Q: The target is structural protein P5, with this sequence: MSRGLSNRNPGNIRQSAVRYKGEVRPSRDPAFKQFESMPWGYRAIFVLLDTYRIRHGLDTIRGMISRWAPPSENRTEIYIRAVADAVGIADDRPVDTRDRTTMLRMAAAISRVENGTAADMDDVERGWELFRQ

The binder is a nanobody (VHH) that starts as: DVQLVESGGGLVQPGGSLRLSCAASGRTFNTAIMGWFRQAPGKEREFIGAILLIFDKTYYALSEKGRFTISRDNSKNTLYLQMNSLRPEDTAVYYCAALEFPISALKSKLYWGQGTLVTVSS

Co-folded model of the target and the binder:
Amino acid sequence: MSRGLSNRNPGNIRQSAVRYKGEVRPSRDPAFKQFESMPWGYRAIFVLLDTYRIRHGLDTIRGMISRWAPPSENRTEIYIRAVADAVGIADDRPVDTRDRTTMLRMAAAISRVENGTAADMDDVERGWELFRQ
Amino acid sequence: DVQLVESGGGLVQPGGSLRLSCAASGRTFNTAIMGWFRQAPGKEREFIGAILLIFDKTYYALSEKGRFTISRDNSKNTLYLQMNSLRPEDTAVYYCAALEFPISALKSKLYWGQGTLVTVSS
């Protein structure tokens, strides 16, 4: 089981002062947050990407993933291309973080890149519903 | 740890072809990305292309013009670089690299092979 799945943090969201709904504190992982369930972990991805768009003006896959993954060498570029290919839109086109179809694909792609296994779409969908409450 | 060994380099005339191999061993089940880089004398290491293993999808540097093809043999943990229409400016040490999951972790290990020399000269 991957580190992200063990933490119920499919996006491998790093430790920070920001507390998400469903977050377990203290986390058992010194670098990454832990969530009570996978749906809460997926919700955190939606919240973070929406925050990037709304508060920071980062509304493309390229902008969001560059903020998400530390820039270094070519790993960020490969991540961007993998997510864009999985979502099916160009990495420089605007993304509506309130569009369900697009964002389910985004979260599933990020989860797969971070954990090496396909996302459980029931958990992803439940996370979306929690985000839209 | 992942261990990477490149082979297949050598002397080739302009216009020729070579196929480089990279054999991966050790804890390869955590490997997310494998790729090829090269370093010509006096220059910085240059990205050629990579494969994201779980999607089986290849990506090439934007400067790459289609002379090089990355492939792999799933049964042998081996990555290949097919190089065609070689030119003297392709002379470099070619390196295989691997990156483990999770890709976004700040301390993700990037593993390198020792490199294989390709010399393109008439």
């Amino acid at each position: 089981m991957s580190r992200g799945l063990s933490n119920r943090n499919p996006g491998n969201i790093r430790q920070s002062a920001v507390r998400y709904k469903g977050e377990v504190r203290p986390s058992r992982d010194p670098a990454f947050k832990q969530f009570e369930s996978m749906p809460w972990g997926y919700r955190a991805i939606f919240v973070l990407l929406d925050t990037y768009r709304i508060r920071h003006g980062l509304d493309t896959i390229r902008g969001m993933i560059s903020r998400w993954a530390p820039p270094s060498e070519n790993r960020t570029e490969i991540y961007i291309r993998a997510v864009a290919d999985a979502v099916g839109i160009a990495d420089d086109r605007p993304v509506d973080t309130r569009d369900r179809t697009t964002m389910l694909r985004m979260a599933a792609a990020i989860s797969r890149v971070e954990n090496g296994t396909a996302a459980d779409m029931d958990d992803v969908e439940r996370g979306w519903e929690l985000f839209r409450q | 740890d992942v261990q990477l060994v490149e082979s297949g380099g050598g002397l080739v005339q302009p216009g020729g072809s070579l196929r480089l191999s990279c054999a991966a061993s050790g804890r390869t089940f955590n490997t997310a990305i494998m790729g090829w880089f090269r370093q010509a004398p006096g220059k910085e290491r240059e990205f050629i292309g990579a494969i994201l293993l779980i999607f089986d999808k290849t990506y090439y540097a934007l400067s790459e013009k289609g002379r090089f093809t990355i492939s792999r043999d799933n049964s042998k943990n081996t990555l290949y670089l097919q190089m065609n229409s070689l030119r003297p400016e392709d002379t470099a040490v070619y390196y295989c690299a691997a990156l483990e999951f999770p890709i976004s972790a700040l301390k993700s290990k990037l593993y390198w092979g020792q490199g294989t020399l390709v010399t393109v000269s008439s």

Where do they meet?

A: On a largely helical surface of P5. The nanobody's CDR2 lies against target R81, A82, D85, R112 and V113, its CDR1 and framework touch target I78, and its CDR3 reaches target N12, R14, R75, Y79 and E114. Numbering is sequential along each chain, with no antibody scheme. Nothing here is measured; every structure and every effect on binding is predicted. Each mutant is compared with the parent sequence, meaning the best design so far.

Q: In the model, do S104E and A105R tighten or loosen the complex?

A: They loosen the modelled complex. In the parent's CDR3, S104 rests on target A69 and hydrogen-bonds to target E114, while A105 only grazes target R14, F32 and R75. The mutant has no reliable pose, but both edits may bring like charges together: glutamate near a glutamate, arginine near arginines.

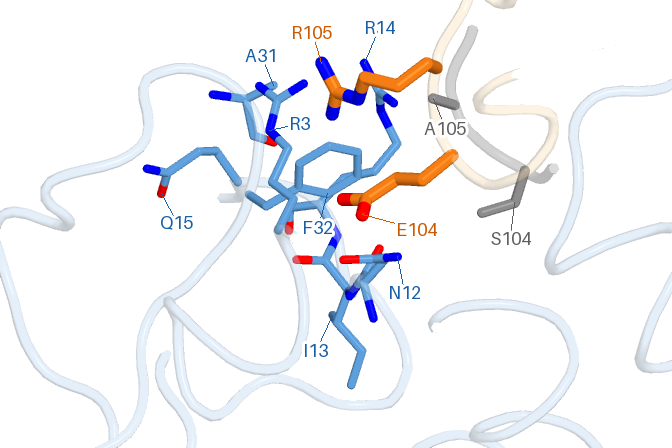
S104E and A105R laid onto the parent's pose near target N12, R14 and F32, with old side chains gray, new ones orange and target residues blue. Throughout, dashed lines are the polar contacts of just the one model drawn; the text counts only contacts that most of the models share.

Q: Imagine a mutant differing only by I54V, F101L and I103L. How would its affinity compare?

A: Its predicted affinity is far higher, and it becomes the parent sequence. In CDR2, V54 keeps isoleucine's contacts with target R112 and G116. In CDR3, residue 101 moves from target G116 to E114, while L103 still sits against target Y79 and V113 and adds a backbone hydrogen bond to target R75. Elsewhere, binder L52 gains contact with target I78, and binder S104 and S108 gain hydrogen bonds to the target's N12 backbone and R75, respectively. CDR3 may seat better, though no single edit can take the credit.

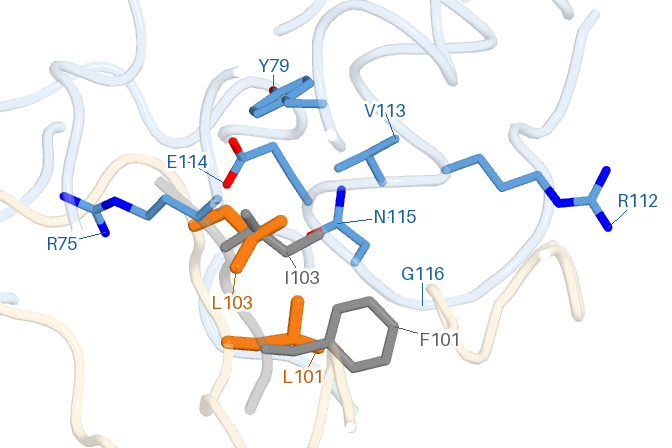
I103L and F101L beside target R75, Y79, V113, E114 and G116.

Q: True or false: F55I, Y59L and P102N would favor binding.

A: False; they are predicted to disfavor it strongly. In the parent, F55 covers target A82, R112 and V113, Y59 lies on target I78, R81 and A82, and P102 meets target N12 and F32. The mutant cannot be placed with confidence. Losing two broad CDR2 rings and a loop-stiffening proline could each contribute.

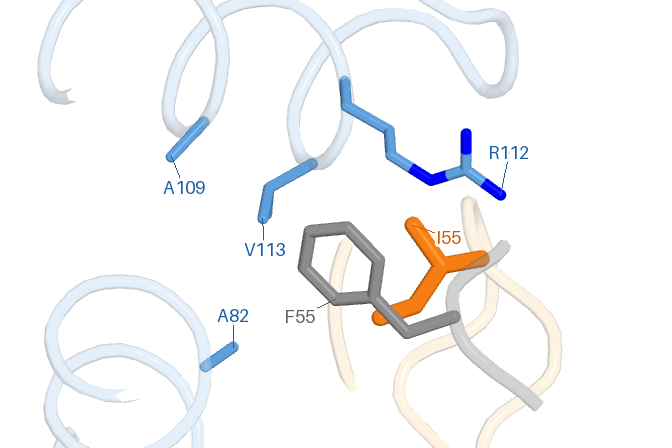
F55I among target A82, A109, R112 and V113.

Q: How would you characterize F29S, F55H and S108T?

A: Very unfavorable: predicted binding suffers, and the pose is uncertain. F29 in CDR1 has no steady contact to lose. Histidine keeps a ring at 55, but may be too polar for target A82 and V113. Threonine retains the hydroxyl of S108, though its extra methyl could disturb the hydrogen bond to target R75.

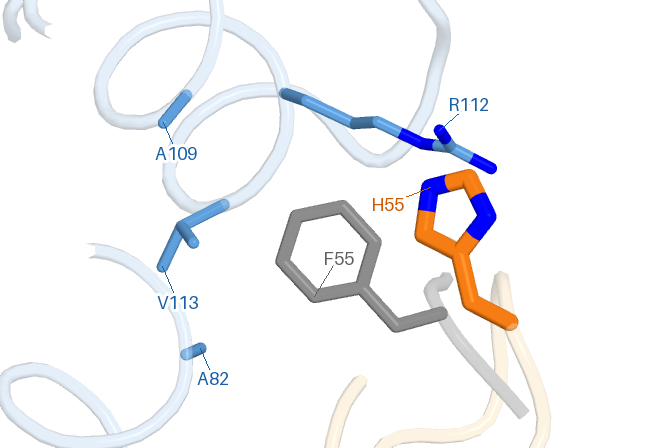
F55H laid onto the parent's pose near target A82, R112 and V113.

Q: Is a mutant with L101F, S104D and L110F expected to keep, gain or lose binding?

A: It is expected to lose a great deal. In the parent, L101 touches target E114, L110 touches target E73, and S104 hydrogen-bonds with target N12, R14 and E114. No trustworthy pose shows the new contacts, but aspartate cannot donate a hydrogen bond as serine's hydroxyl does, and the larger rings may crowd CDR3.

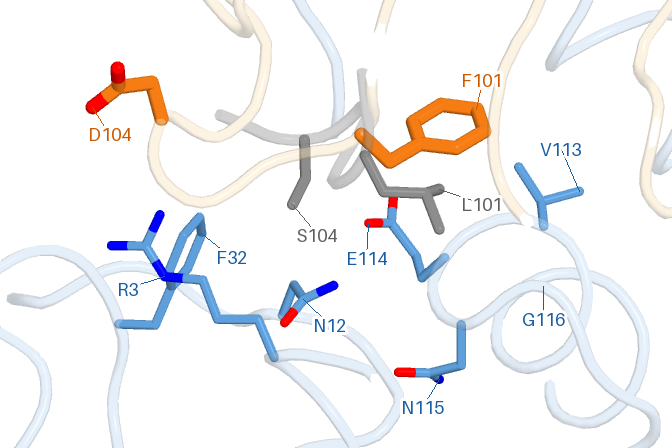
S104D and L101F laid onto the parent's pose near target N12, E114 and G116.

Q: Do L101R and P102Y tighten or loosen the complex?

A: They loosen it greatly in the model. Arginine might seem a natural partner for target E114, which L101 touches, but no dependable pose supports that pairing. Replacing the compact P102 against target N12 and F32 with tyrosine may distort the loop.

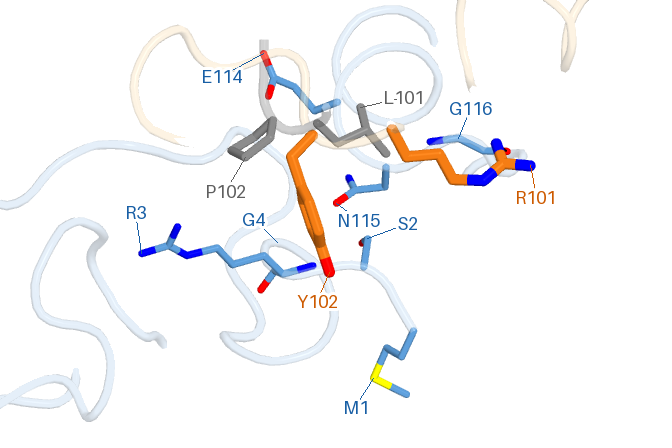
P102Y and L101R with target R3, E114, N115 and G116.

Q: Suppose only F29V and P102F change. How does affinity compare?

A: Computed affinity is far lower, with no well-defined complex. Since F29 makes no lasting target contact, suspicion falls on losing P102 against target N12 and F32. That fits the asparagine and tyrosine mutants, though an indirect effect through CDR1 remains possible.

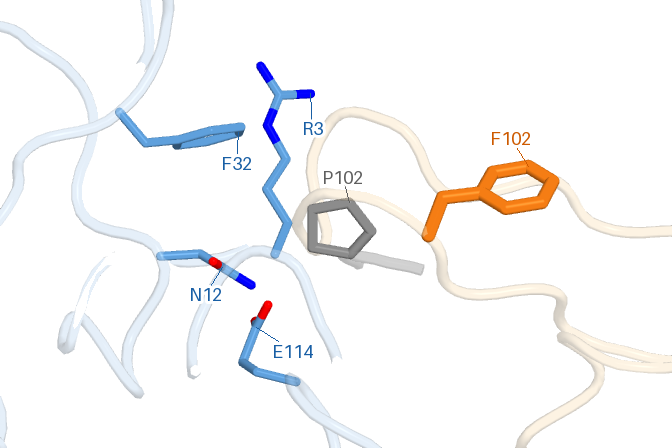
P102F beside target R3, N12, F32 and E114.

Q: True or false: F55R and L106D would favor binding.

A: False; predicted binding falls steeply. Both edits put charges where nonpolar side chains sit, F55 on target A82, R112 and V113, and L106 on target R14. The new arginine could be repelled by target R112. Aspartate could in principle pair with target R14, but the pose is too uncertain to tell.

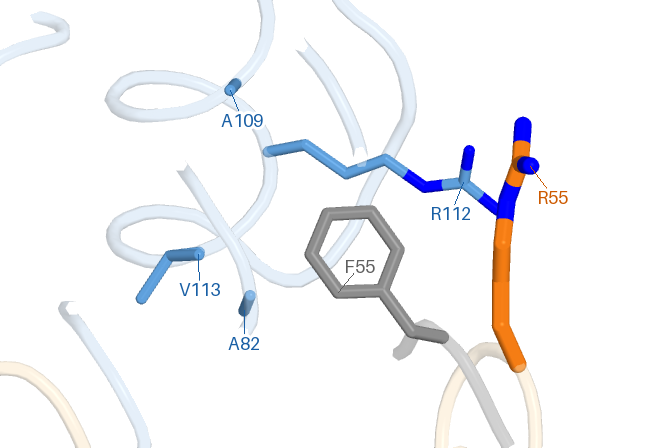
F55R laid onto the parent's pose near target A82, R112 and V113.

Q: What is the effect of L52F and S108M?

A: Strongly unfavorable to predicted binding. In the parent, L52 in CDR2 leans on target I78, and S108 hydrogen-bonds to target R75. The mutant's contacts are unresolved, but phenylalanine may be too bulky, and methionine has no hydroxyl to offer.

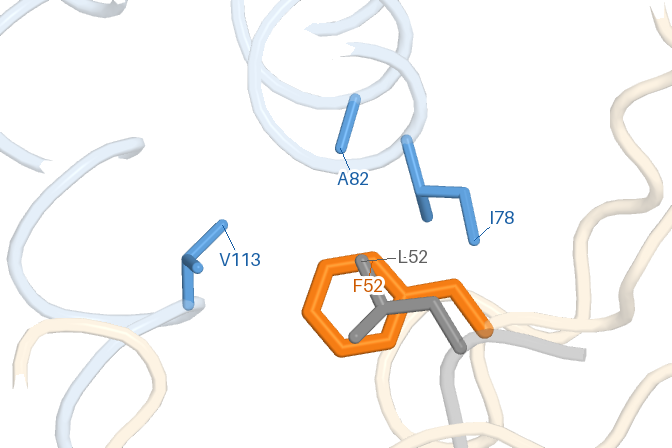
L52F next to target I78, A82 and V113.

Q: Should F29W, K57V and Y59L keep, gain or lose binding?

A: A large loss is predicted, and the binder finds no convincing placement. Valine cannot replace the salt bridge from K57 to target D85, and leucine offers less surface than Y59 to target I78, R81 and A82. Those CDR2 losses seem likelier causes than the edit at 29, a position without steady contact.

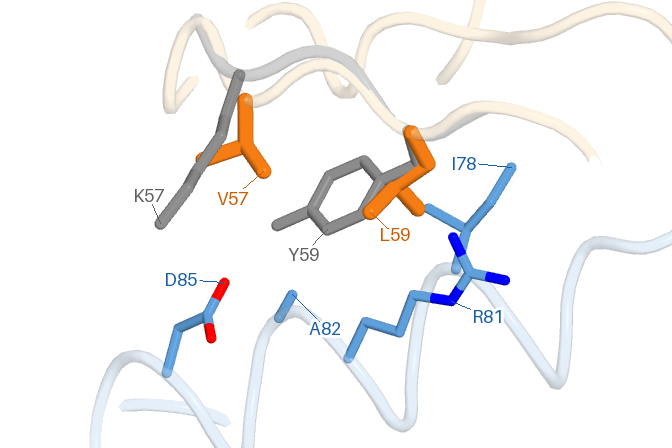
Y59L and K57V laid onto the parent's pose near target I78, R81, A82 and D85.

Q: Do L99H and L106P tighten or loosen the complex?

A: They tighten the modelled complex, and this mutant becomes the parent sequence. H99 lies against target R75 and P106 against target R14, just as the leucines do, while binder S104 loses its hydrogen bond to the backbone of target N12. These contacts do not explain the gain. Proline may steady CDR3, but the two edits are not separated.

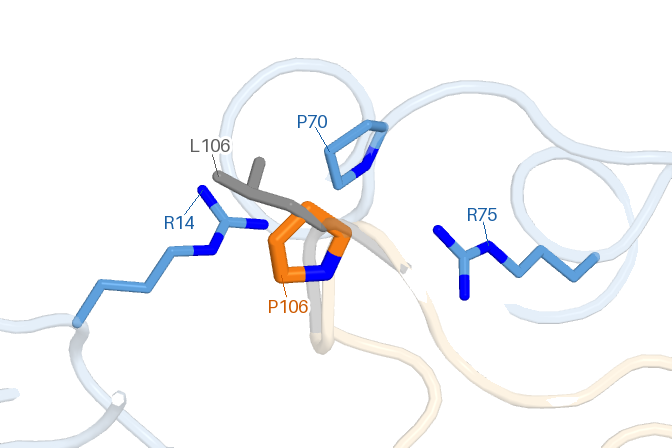
L106P beside target R14, P70 and R75.

Q: Imagine this parent with I33M and S104D. How would affinity compare?

A: It is predicted to be far lower. M33 in CDR1 keeps isoleucine's contacts with target R75 and I78. D104 trades the hydrogen bond to target E114 for a salt bridge with target R14. Meanwhile, binder L103 leaves target V113, binder L110 leaves target E73, and binder A105 loses a backbone hydrogen bond to target R75. The new charge pair may pull CDR3 out of position.

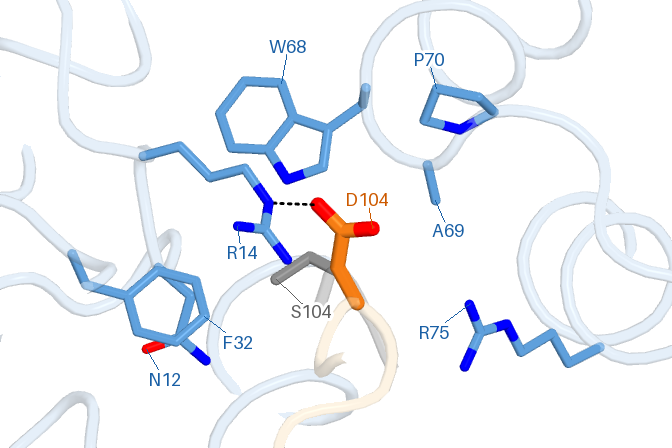
S104D among target N12, R14, A69 and R75.

Q: True or false: S104G and P106E would favor binding.

A: False; they disfavor it in the model. G104 bonds to target E114 through its backbone but gives up serine's bond to target R14. E106 swaps proline's contact with target R14 for a backbone hydrogen bond to target R75. Binder L101 and L103 gain contacts with target E114, so the cost may lie in a more flexible loop.

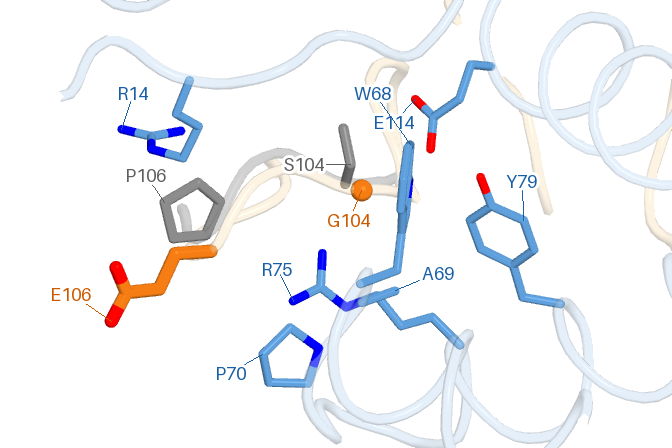
S104G and P106E with target R14, R75 and E114.

Q: How would you characterize Y59I and S108N?

A: Very unfavorable: computed binding drops sharply. I59 still touches target I78 and R81 but no longer reaches target A82, and N108 merely brushes target R75 where serine hydrogen-bonds. Binder I33 also loses target R75, and binder S104 its backbone bond to target R14. Added packing of binder K57 against target D85 apparently cannot compensate.

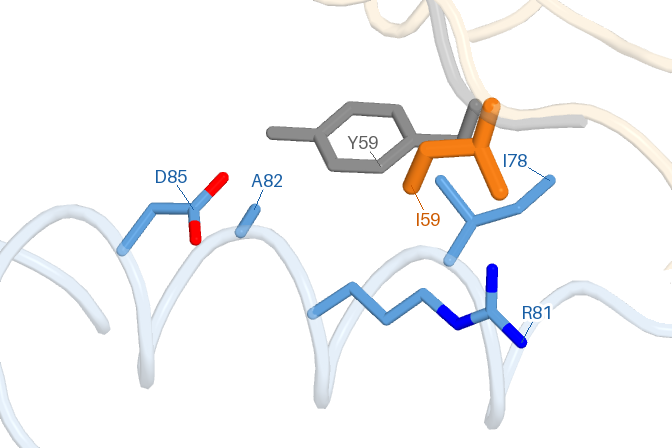
Y59I against target I78, R81, A82 and D85.

Q: Are H99S and S104T expected to keep, gain or lose binding?

A: They are expected to keep it about level, so the parent stays. S99 hydrogen-bonds to target R75 where histidine rests against it. T104 preserves serine's bonds to target R14 and E114 and adds packing on the latter, suggesting that a small hydroxyl side chain suits this spot. Offsetting losses are plausible: binder L103 and A105 lose backbone bonds to target R75, and L103 slips off target V113.

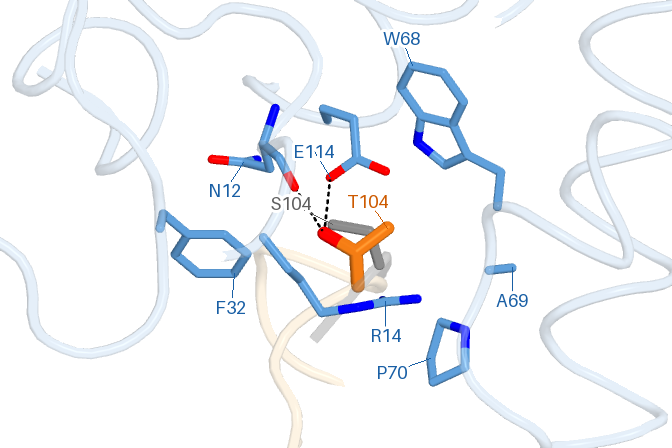
S104T near target R14, A69 and E114.

Q: Do H99A and L101F tighten or loosen the complex?

A: They loosen the predicted complex. F101 lies against target E114, N115 and G116, which L101 only skims in this parent. But A99 scarcely reaches histidine's partner, target R75, and binder I33, L103 and A105 lose contacts with that arginine too. Those losses seem to outweigh the ring's extra contact.

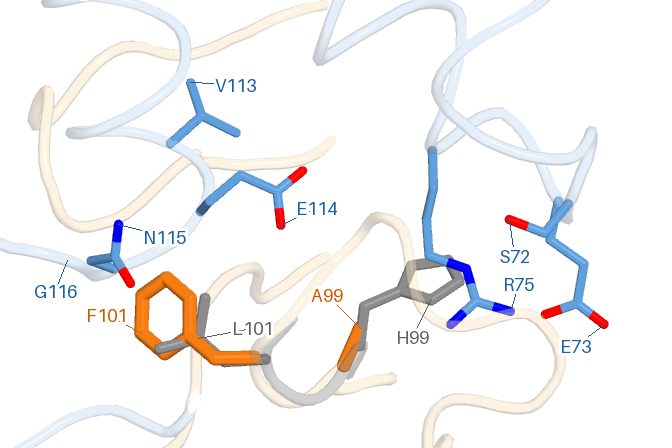
L101F and H99A with target R75, E114, N115 and G116.

Q: Picture a mutant with A50F, H99Y and S104L. How would its affinity compare?

A: Predicted affinity is far lower. F50 in CDR2 presses on target I78, which alanine hardly reaches, and Y99 stays on target R75 while adding a hydrogen bond to the backbone of target E73. L104 nestles among target W68, A69, Y79 and E114 but loses serine's hydrogen bonds. Binder I33 and L103 lose target R75 and V113, respectively, so the added bulk may displace better contacts.

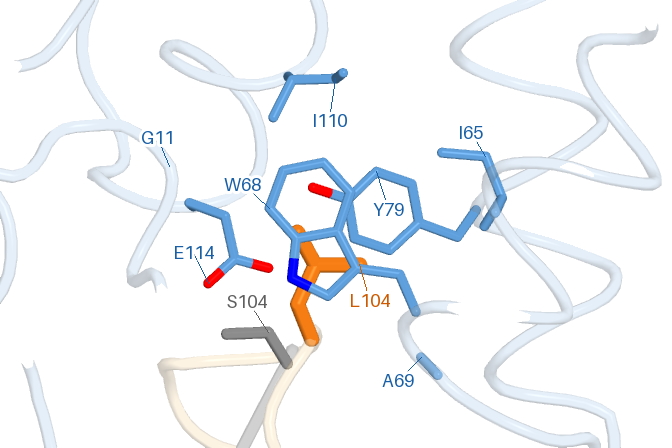
S104L among target W68, A69, Y79 and E114.

Q: Which design ranks best overall?

A: The one carrying I54V, L99H, F101L, I103L and L106P. Its predicted binding is far better than the start's, and its interface is modelled with moderate confidence. Its sequence is: DVQLVESGGGLVQPGGSLRLSCAASGRTFNTAIMGWFRQAPGKEREFIGAILLVFDKTYYALSEKGRFTISRDNSKNTLYLQMNSLRPEDTAVYYCAAHELPLSAPKSKLYWGQGTLVTVSS

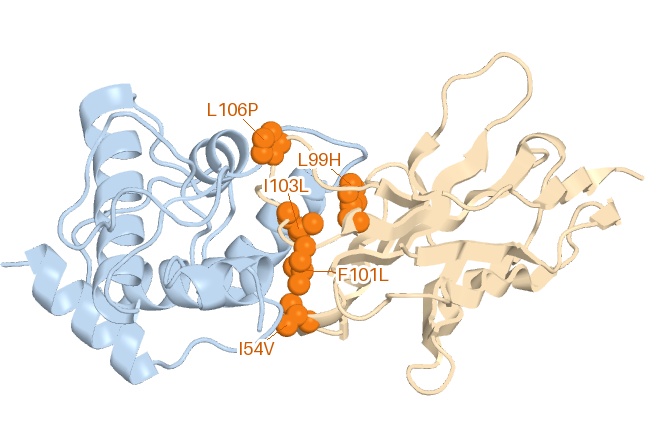
The whole final complex, with the target pale blue, the binder pale orange and side chains that differ from the start as orange spheres.

Q: What does this target want from a binder?

A: In CDR2, the predictions favor nonpolar cover for the target's helices: leucine at 52 on target I78, phenylalanine at 55 on target R112 and V113, and tyrosine at 59 across target I78, R81 and A82. Alongside these, binder K57 pairs with target D85, and the backbone of binder V54 bonds to target R112.

In CDR3, they favor leucines at 101 and 103, the latter on target Y79 and V113, with proline at 102 on target N12 and F32 and proline at 106 on target R14. Position 104 suits serine, or perhaps threonine, bonding to target E114. Target R75 is a hub, held by binder I33, H99 and S108 and the backbone at 103 and 105.

They disfavor charge or bulk at 104, polar or smaller residues at 55, aliphatic residues at 59 and replacing P102. Because every mutant combines edits, each preference is an inference. Across them, a new contact tends not to help predicted binding when it unsettles those already made with target R14, R75 and V113.